User: An exposed isoleucine, on a strand beside two glycines, marks a site on the DUF2577 domain-containing protein from Oscillospiraceae. How does this nanobody meet it?
Target: MEENPYAGILEVVRTDADARSASPWVIGTVAATAPLTVMLGGIPLSGADLLVNPQLLPHEETAALSELKGSLEGSPAVSVTNGSLEAKALLGGVLVPGDRVAMLASADGQQYVVICKVVSA
Starting nanobody: QVQLQESGGGLVQAGGSLRLSCAASGTIFRSLFLGWYRQAPGKERELVAGIAPRGTTNYADSVKGRFTISRDNAKNTVYLQMNSLKPEDTAVYYCAVLNSYSSRSFEADRYWGQGTQVTVSS

Modelled complex:
Amino acid sequence: MEENPYAGILEVVRTDADARSASPWVIGTVAATAPLTVMLGGIPLSGADLLVNPQLLPHEETAALSELKGSLEGSPAVSVTNGSLEAKALLGGVLVPGDRVAMLASADGQQYVVICKVVSA
Amino acid sequence: QVQLQESGGGLVQAGGSLRLSCAASGTIFRSLFLGWYRQAPGKERELVAGIAPRGTTNYADSVKGRFTISRDNAKNTVYLQMNSLKPEDTAVYYCAVLNSYSSRSFEADRYWGQGTQVTVSS
């Protein structure tokens, strides 16, 4: 039947390129954010259907600044030669309804991991 | 290639019931998002009901409480139980894979069956 060892490889590549089937990698559309709801194929996924990159959700981040130099106003003025600052920021969720997200299906197709927001370049 | 075979359509009196079936082959059934669309004469196709692999469902407002979608992974089949049928439910009903994609893009690209006629007489 097949004498050319590369014919099988080409058939796999052509079949994959032309086939329509379920894909592990997809783009969904955010329908709501509290709770996060993502539309895929007209079905709203939320809760147990999703695993979400926590940086897409409201979260806290801490910044530490060091080697700060400068002066503070006052009487007398104070020079800062090696200051440090720890700040806590509450970062809101980056998603709004209508946003598009890249998602990866689990191996069994039962859950989707929401990886990142995507936009047109 | 995915193949979809619908069955169960027919003529029924208003207030009656029908159960549509769709057998799917040619891919891993348990990973499919499956659904039913319908198209009445002169109208656009509309999503009637959909079901995710984990069983999350969605229904058009016009059928909520009357229609139930379900799946049987052992039989590779999705069902639409239609109760309390009304004349406005008359349409061709299409089984669809809701999460199919072209390998050249990552946008969803729906794949349809041939359809089955449902006619509800008053």

Expert: That residue is the target's Ile43, which the binder's Phe33, Ala52, Thr56 and Leu98 surround. Numbering runs sequentially along each chain, without an antibody scheme. The structures and every effect on binding are computed judgments of a modelled interface, not measurements.

User: What does mutating the binder's tyrosine 101 to leucine do?

Expert: It brings a predicted loss. In CDR3, Tyr101 lies against target Ser23 and Val26 and makes a backbone hydrogen bond with Ser21. Leucine may cover that surface less well than a ring, though the mutant cannot be placed reliably.

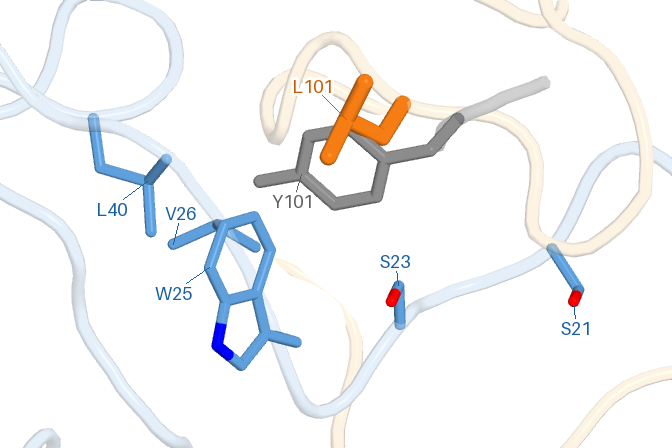
Tyrosine 101 to leucine, overlaid on the earlier pose near target Ser21, Ser23 and Val26, with the old side chain gray, the new orange and the target blue. Throughout, dashed lines are the polar contacts of just the one model drawn; only those that persist from model to model count as bonds in the text.

User: And alanine 52 to serine, in CDR2?

Expert: A loss is predicted. Ala52 rests against target Ile43, where a hydroxyl may be unwelcome, but the mutant's position is uncertain.

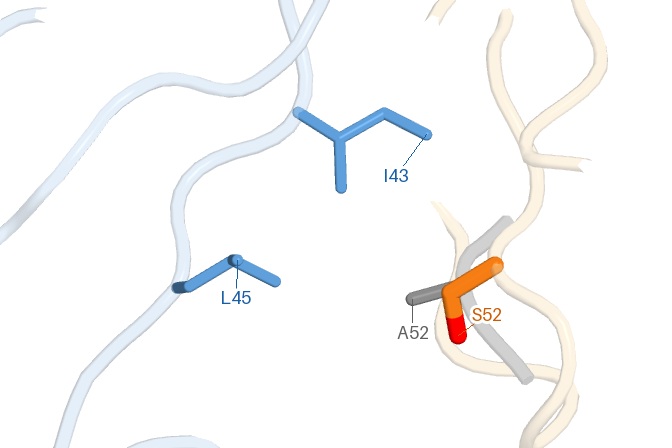
Alanine 52 to serine, near target Ile43 and Leu45.

User: What about alanine 52 to methionine, tyrosine 101 to glycine and phenylalanine 106 to glutamine together?

Expert: The predicted loss is large, and no dependable pose emerges. Methionine could crowd target Ile43, glycine removes the ring beside Val26, and glutamine replaces a side chain that only grazes Val26 and Ile27. Their effects cannot be separated.

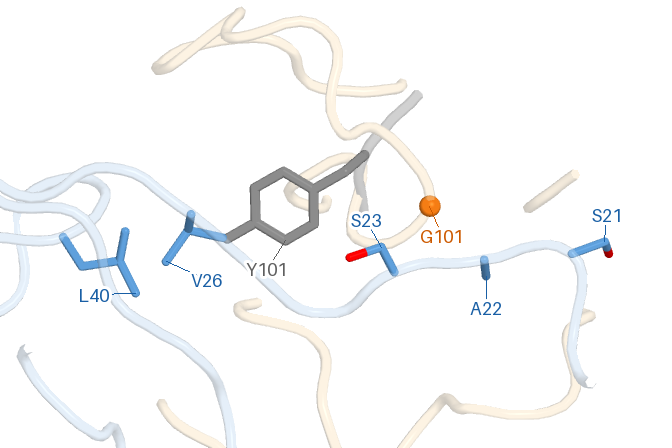
Tyrosine 101 to glycine, near target Ser21, Ser23 and Val26.

User: Serine 102 to glycine?

Expert: This gives a predicted loss. Ser102 has no consistent target contact and the mutant's placement is unclear, so contacts offer no explanation.

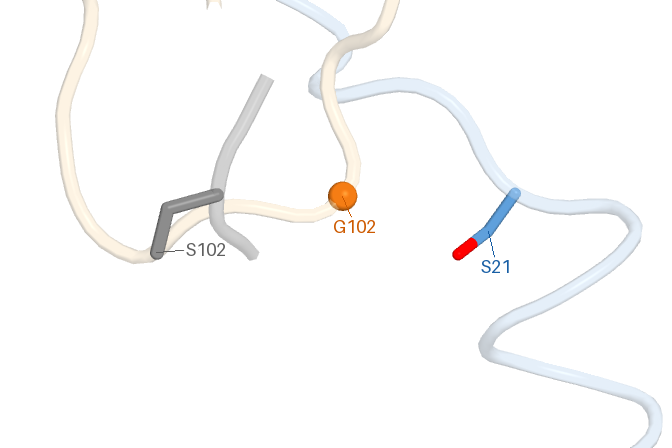
Serine 102 to glycine, near target Ser21.

User: How about phenylalanine 33 to isoleucine, asparagine 58 to glycine and phenylalanine 106 to glycine?

Expert: They yield a predicted gain, and this mutant becomes the working design. The binder shifts. In CDR1, Ile33 keeps target Ile43 and Tyr112 but gives up phenylalanine's contacts with Leu40 and Leu45. Gly58 loses asparagine's hydrogen bond to target Gly42 and only brushes Pro44. Gly106 gains a backbone hydrogen bond with target Ile27.

The binder's Leu47, Thr56 and Leu98 now reach target Ile43, Pro44 and Leu40 respectively, while its Ala52 leaves Ile43 and its Pro53 leaves Gly109. Smaller side chains may allow a better fit, but no single mutation can take the credit.

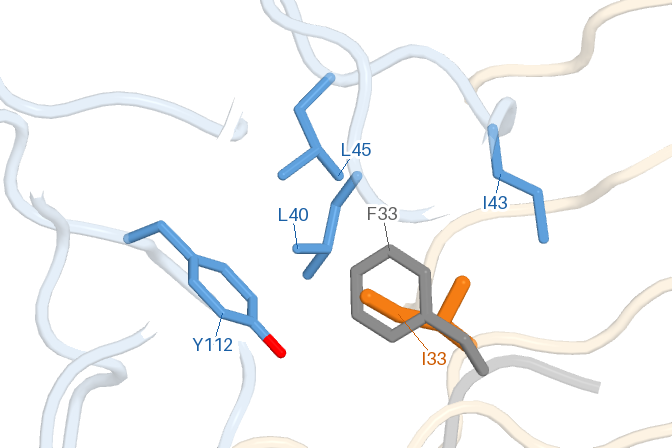
Phenylalanine 33 to isoleucine, with target Leu40, Ile43, Leu45 and Tyr112.

User: Serine 31 to isoleucine, in CDR1?

Expert: The result is a predicted loss. Ser31 skims the target loop from Asp108 to Gln110, whereas isoleucine presses against Gly109. The binder's Ser102 gains a backbone hydrogen bond with target Trp25, but its Thr56 loses Pro44. Bulk against this polar loop may disturb the fit elsewhere.

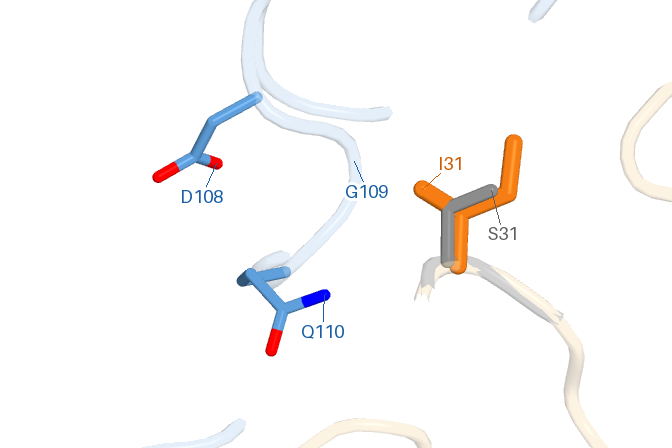
Serine 31 to isoleucine, beside target Asp108, Gly109 and Gln110.

User: Proline 53 to glutamine with arginine 110 to leucine?

Expert: A large predicted loss follows, with no trustworthy pose. Pro53 sits against target Gln110, and the binder's Arg110 hydrogen bonds to the backbone of target Gly41, which a leucine side chain cannot do. Either mutation could be responsible.

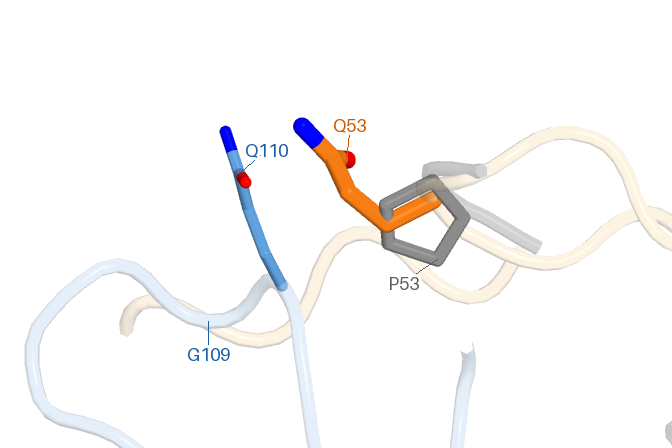
Proline 53 to glutamine, near target Gly109 and Gln110.

User: What if alanine 52 to serine is paired with arginine 54 to lysine?

Expert: The pair is a predicted gain and enters the working design. Ala52 only grazes target Pro44, Leu45 and Asp49, but Ser52 hydrogen bonds to Asp49. Lys54 keeps arginine's contacts with target Ala48 and Gln110 and adds Asp49, including a hydrogen bond from its own backbone. The binder's Ser31 also settles against target Gly109.

Serine alone is unfavorable in the starting design, so its value probably depends on the shifted pose, the lysine or both.

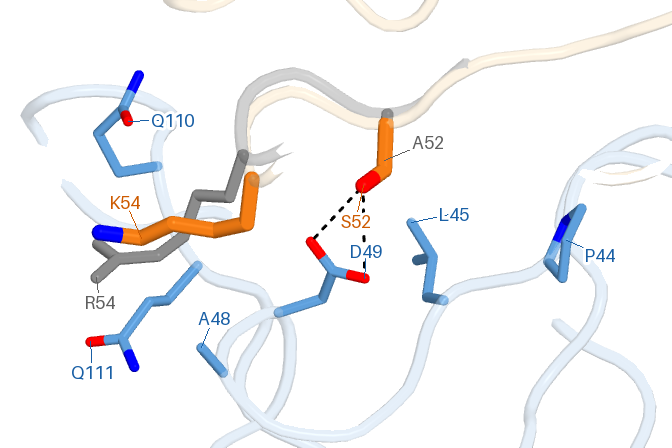
Arginine 54 to lysine and alanine 52 to serine, near target Ala48, Asp49 and Gln110.

User: Serine 31 to leucine, plus glycine 106 to phenylalanine?

Expert: The predicted loss is large, and the pose is unresolved. Leucine adds bulk beside target Gly109, and the restored ring may obstruct the backbone bond with target Ile27. Both explanations remain guesses.

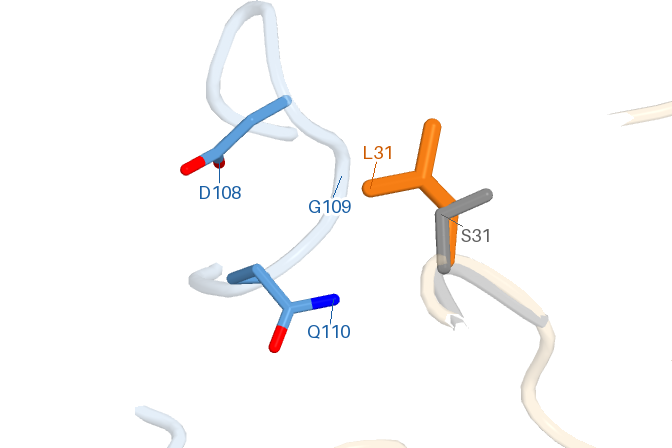
Serine 31 to leucine, overlaid on the earlier pose beside target Asp108, Gly109 and Gln110.

User: Serine 103 to glycine?

Expert: Predicted binding is essentially unchanged, so the working design stands. A faint contact with target Ala22 gives way to one with Ser23, suggesting that this CDR3 side chain contributes little.

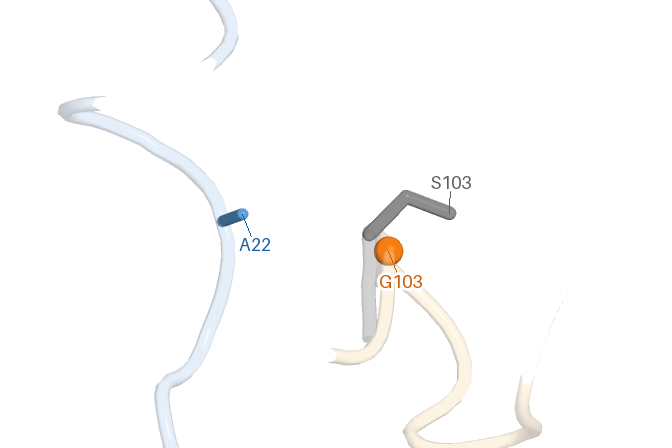
Serine 103 to glycine, near target Ala22.

User: What about arginine 30 to leucine, glycine 50 to isoleucine and glycine 58 to alanine?

Expert: Together they cause a large predicted loss, leaving the binder's position in doubt. Arg30 bonds to target Gln110 through its backbone, which leucine could in principle also do. The glycines lightly touch target Ile43 and Pro44, so added side chains might crowd that strand.

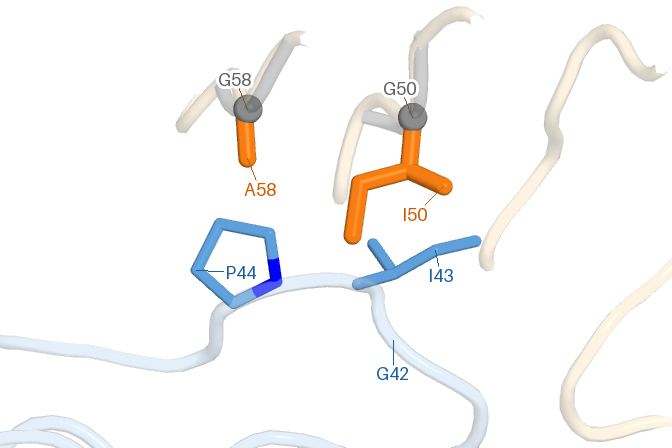
Glycine 50 to isoleucine and glycine 58 to alanine, overlaid on the earlier pose near target Gly42, Ile43 and Pro44.

User: Threonine 57 to proline and serine 100 to proline?

Expert: That mutant shows a predicted loss. Position 57 still brushes target Pro44, and position 100 still meets Tyr112. However, the binder's Lys54 and Ser102 lose backbone hydrogen bonds to target Asp49 and Ser23, and its Thr56 leaves Pro44. Proline restricts the backbone, so either mutation may distort its neighbors.

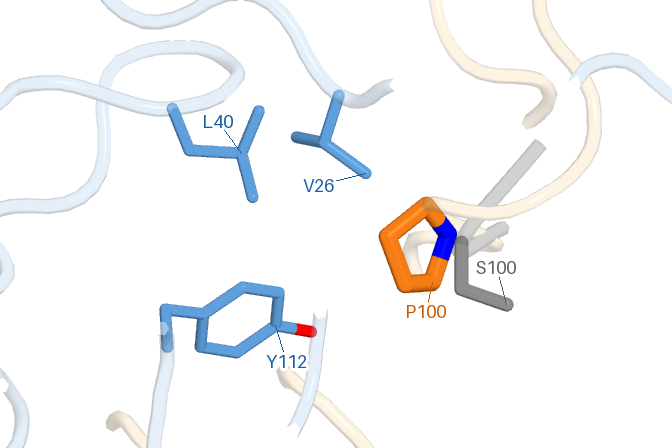
Serine 100 to proline, with the old binder overlaid on the new pose near target Val26, Leu40 and Tyr112.

User: And alanine 108 to proline?

Expert: This is a predicted gain, carried into the working design. Both residues lie against target Leu40, so no new contact explains it. Proline may fit that hydrophobic surface more snugly or steady CDR3.

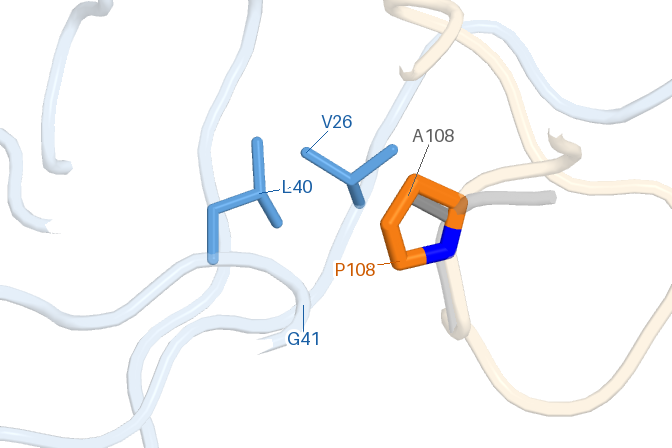
Alanine 108 to proline, near target Val26, Leu40 and Gly41.

User: Threonine 57 to asparagine with serine 105 to glutamine?

Expert: No real change is predicted, and neither is kept. Before and after, position 57 just skims target Pro44, and position 105 skims Ile27 and Arg100. These polar swaps seem too peripheral to matter.

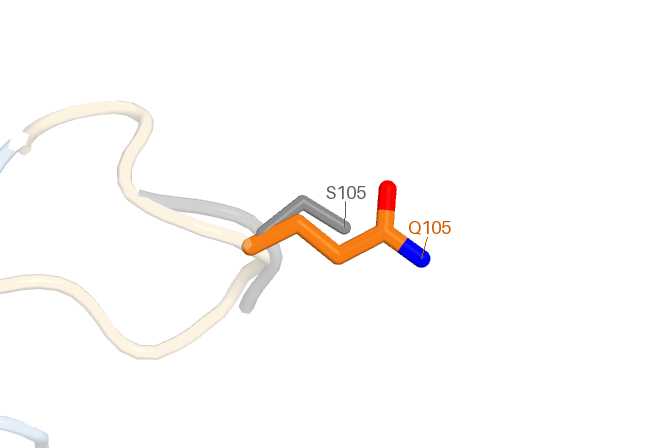
Serine 105 to glutamine, with no target residue near enough to draw.

User: Isoleucine 33 to leucine?

Expert: It produces a predicted loss. In the working design, Ile33 touches target Ile43, Leu45 and Tyr112. Leucine keeps Ile43 but trades the other two for Leu40, while the binder's Leu47 loses Ile43 and its Leu98 loses Leu40. The two side chains are the same size, so branching probably decides the fit.

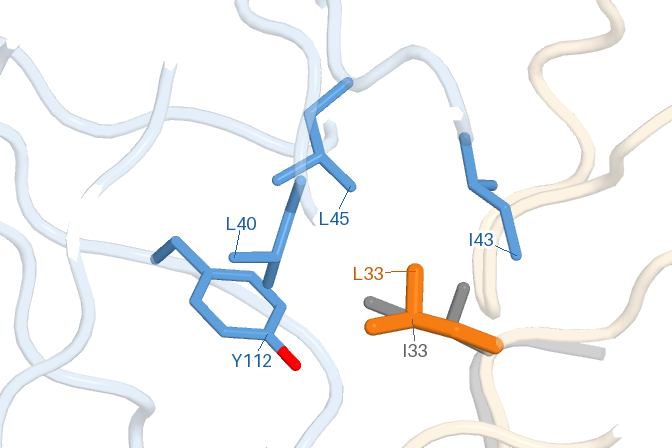
Isoleucine 33 to leucine, with target Leu40, Ile43, Leu45 and Tyr112.

User: Which design comes out best, and what does this target want?

Expert: The best carries Ile33, Ser52, Lys54, Gly58, Gly106 and Pro108. It shows a large predicted gain over the start, with a confidently modelled interface.
Final nanobody: QVQLQESGGGLVQAGGSLRLSCAASGTIFRSLILGWYRQAPGKERELVAGISPKGTTGYADSVKGRFTISRDNAKNTVYLQMNSLKPEDTAVYYCAVLNSYSSRSGEPDRYWGQGTQVTVSS

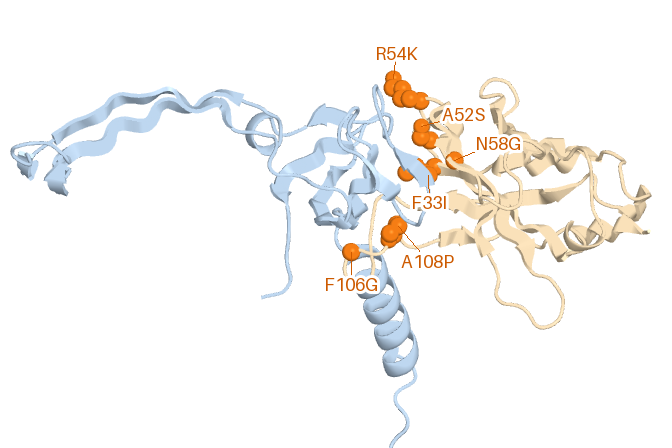
The final complex, with the target pale blue, the binder pale orange and side chains that differ from the start as orange spheres.

The predictions favor closely fitted hydrophobic side chains over target Leu40, Ile43, Leu45 and Tyr112, supplied by the binder's Ile33, Leu47, Leu98 and Pro108. Target Asp49 suits hydrogen bond donors: the hydroxyls of Ser52 and Thr56 and the backbone of Lys54. The binder's Gly106 and Ser102 pair with the backbone of target Ile27 and Ser23, and its Arg110 bonds to that of Gly41.

In the binder, the predictions argue against bulk at 31 and leucine at 33 or, in the starting pose, at 101. Less certainly, because these mutations come in groups, they discourage enlarging the glycines at 50, 58 and 106, replacing Pro53 or Arg110, and putting proline at 57 or 100.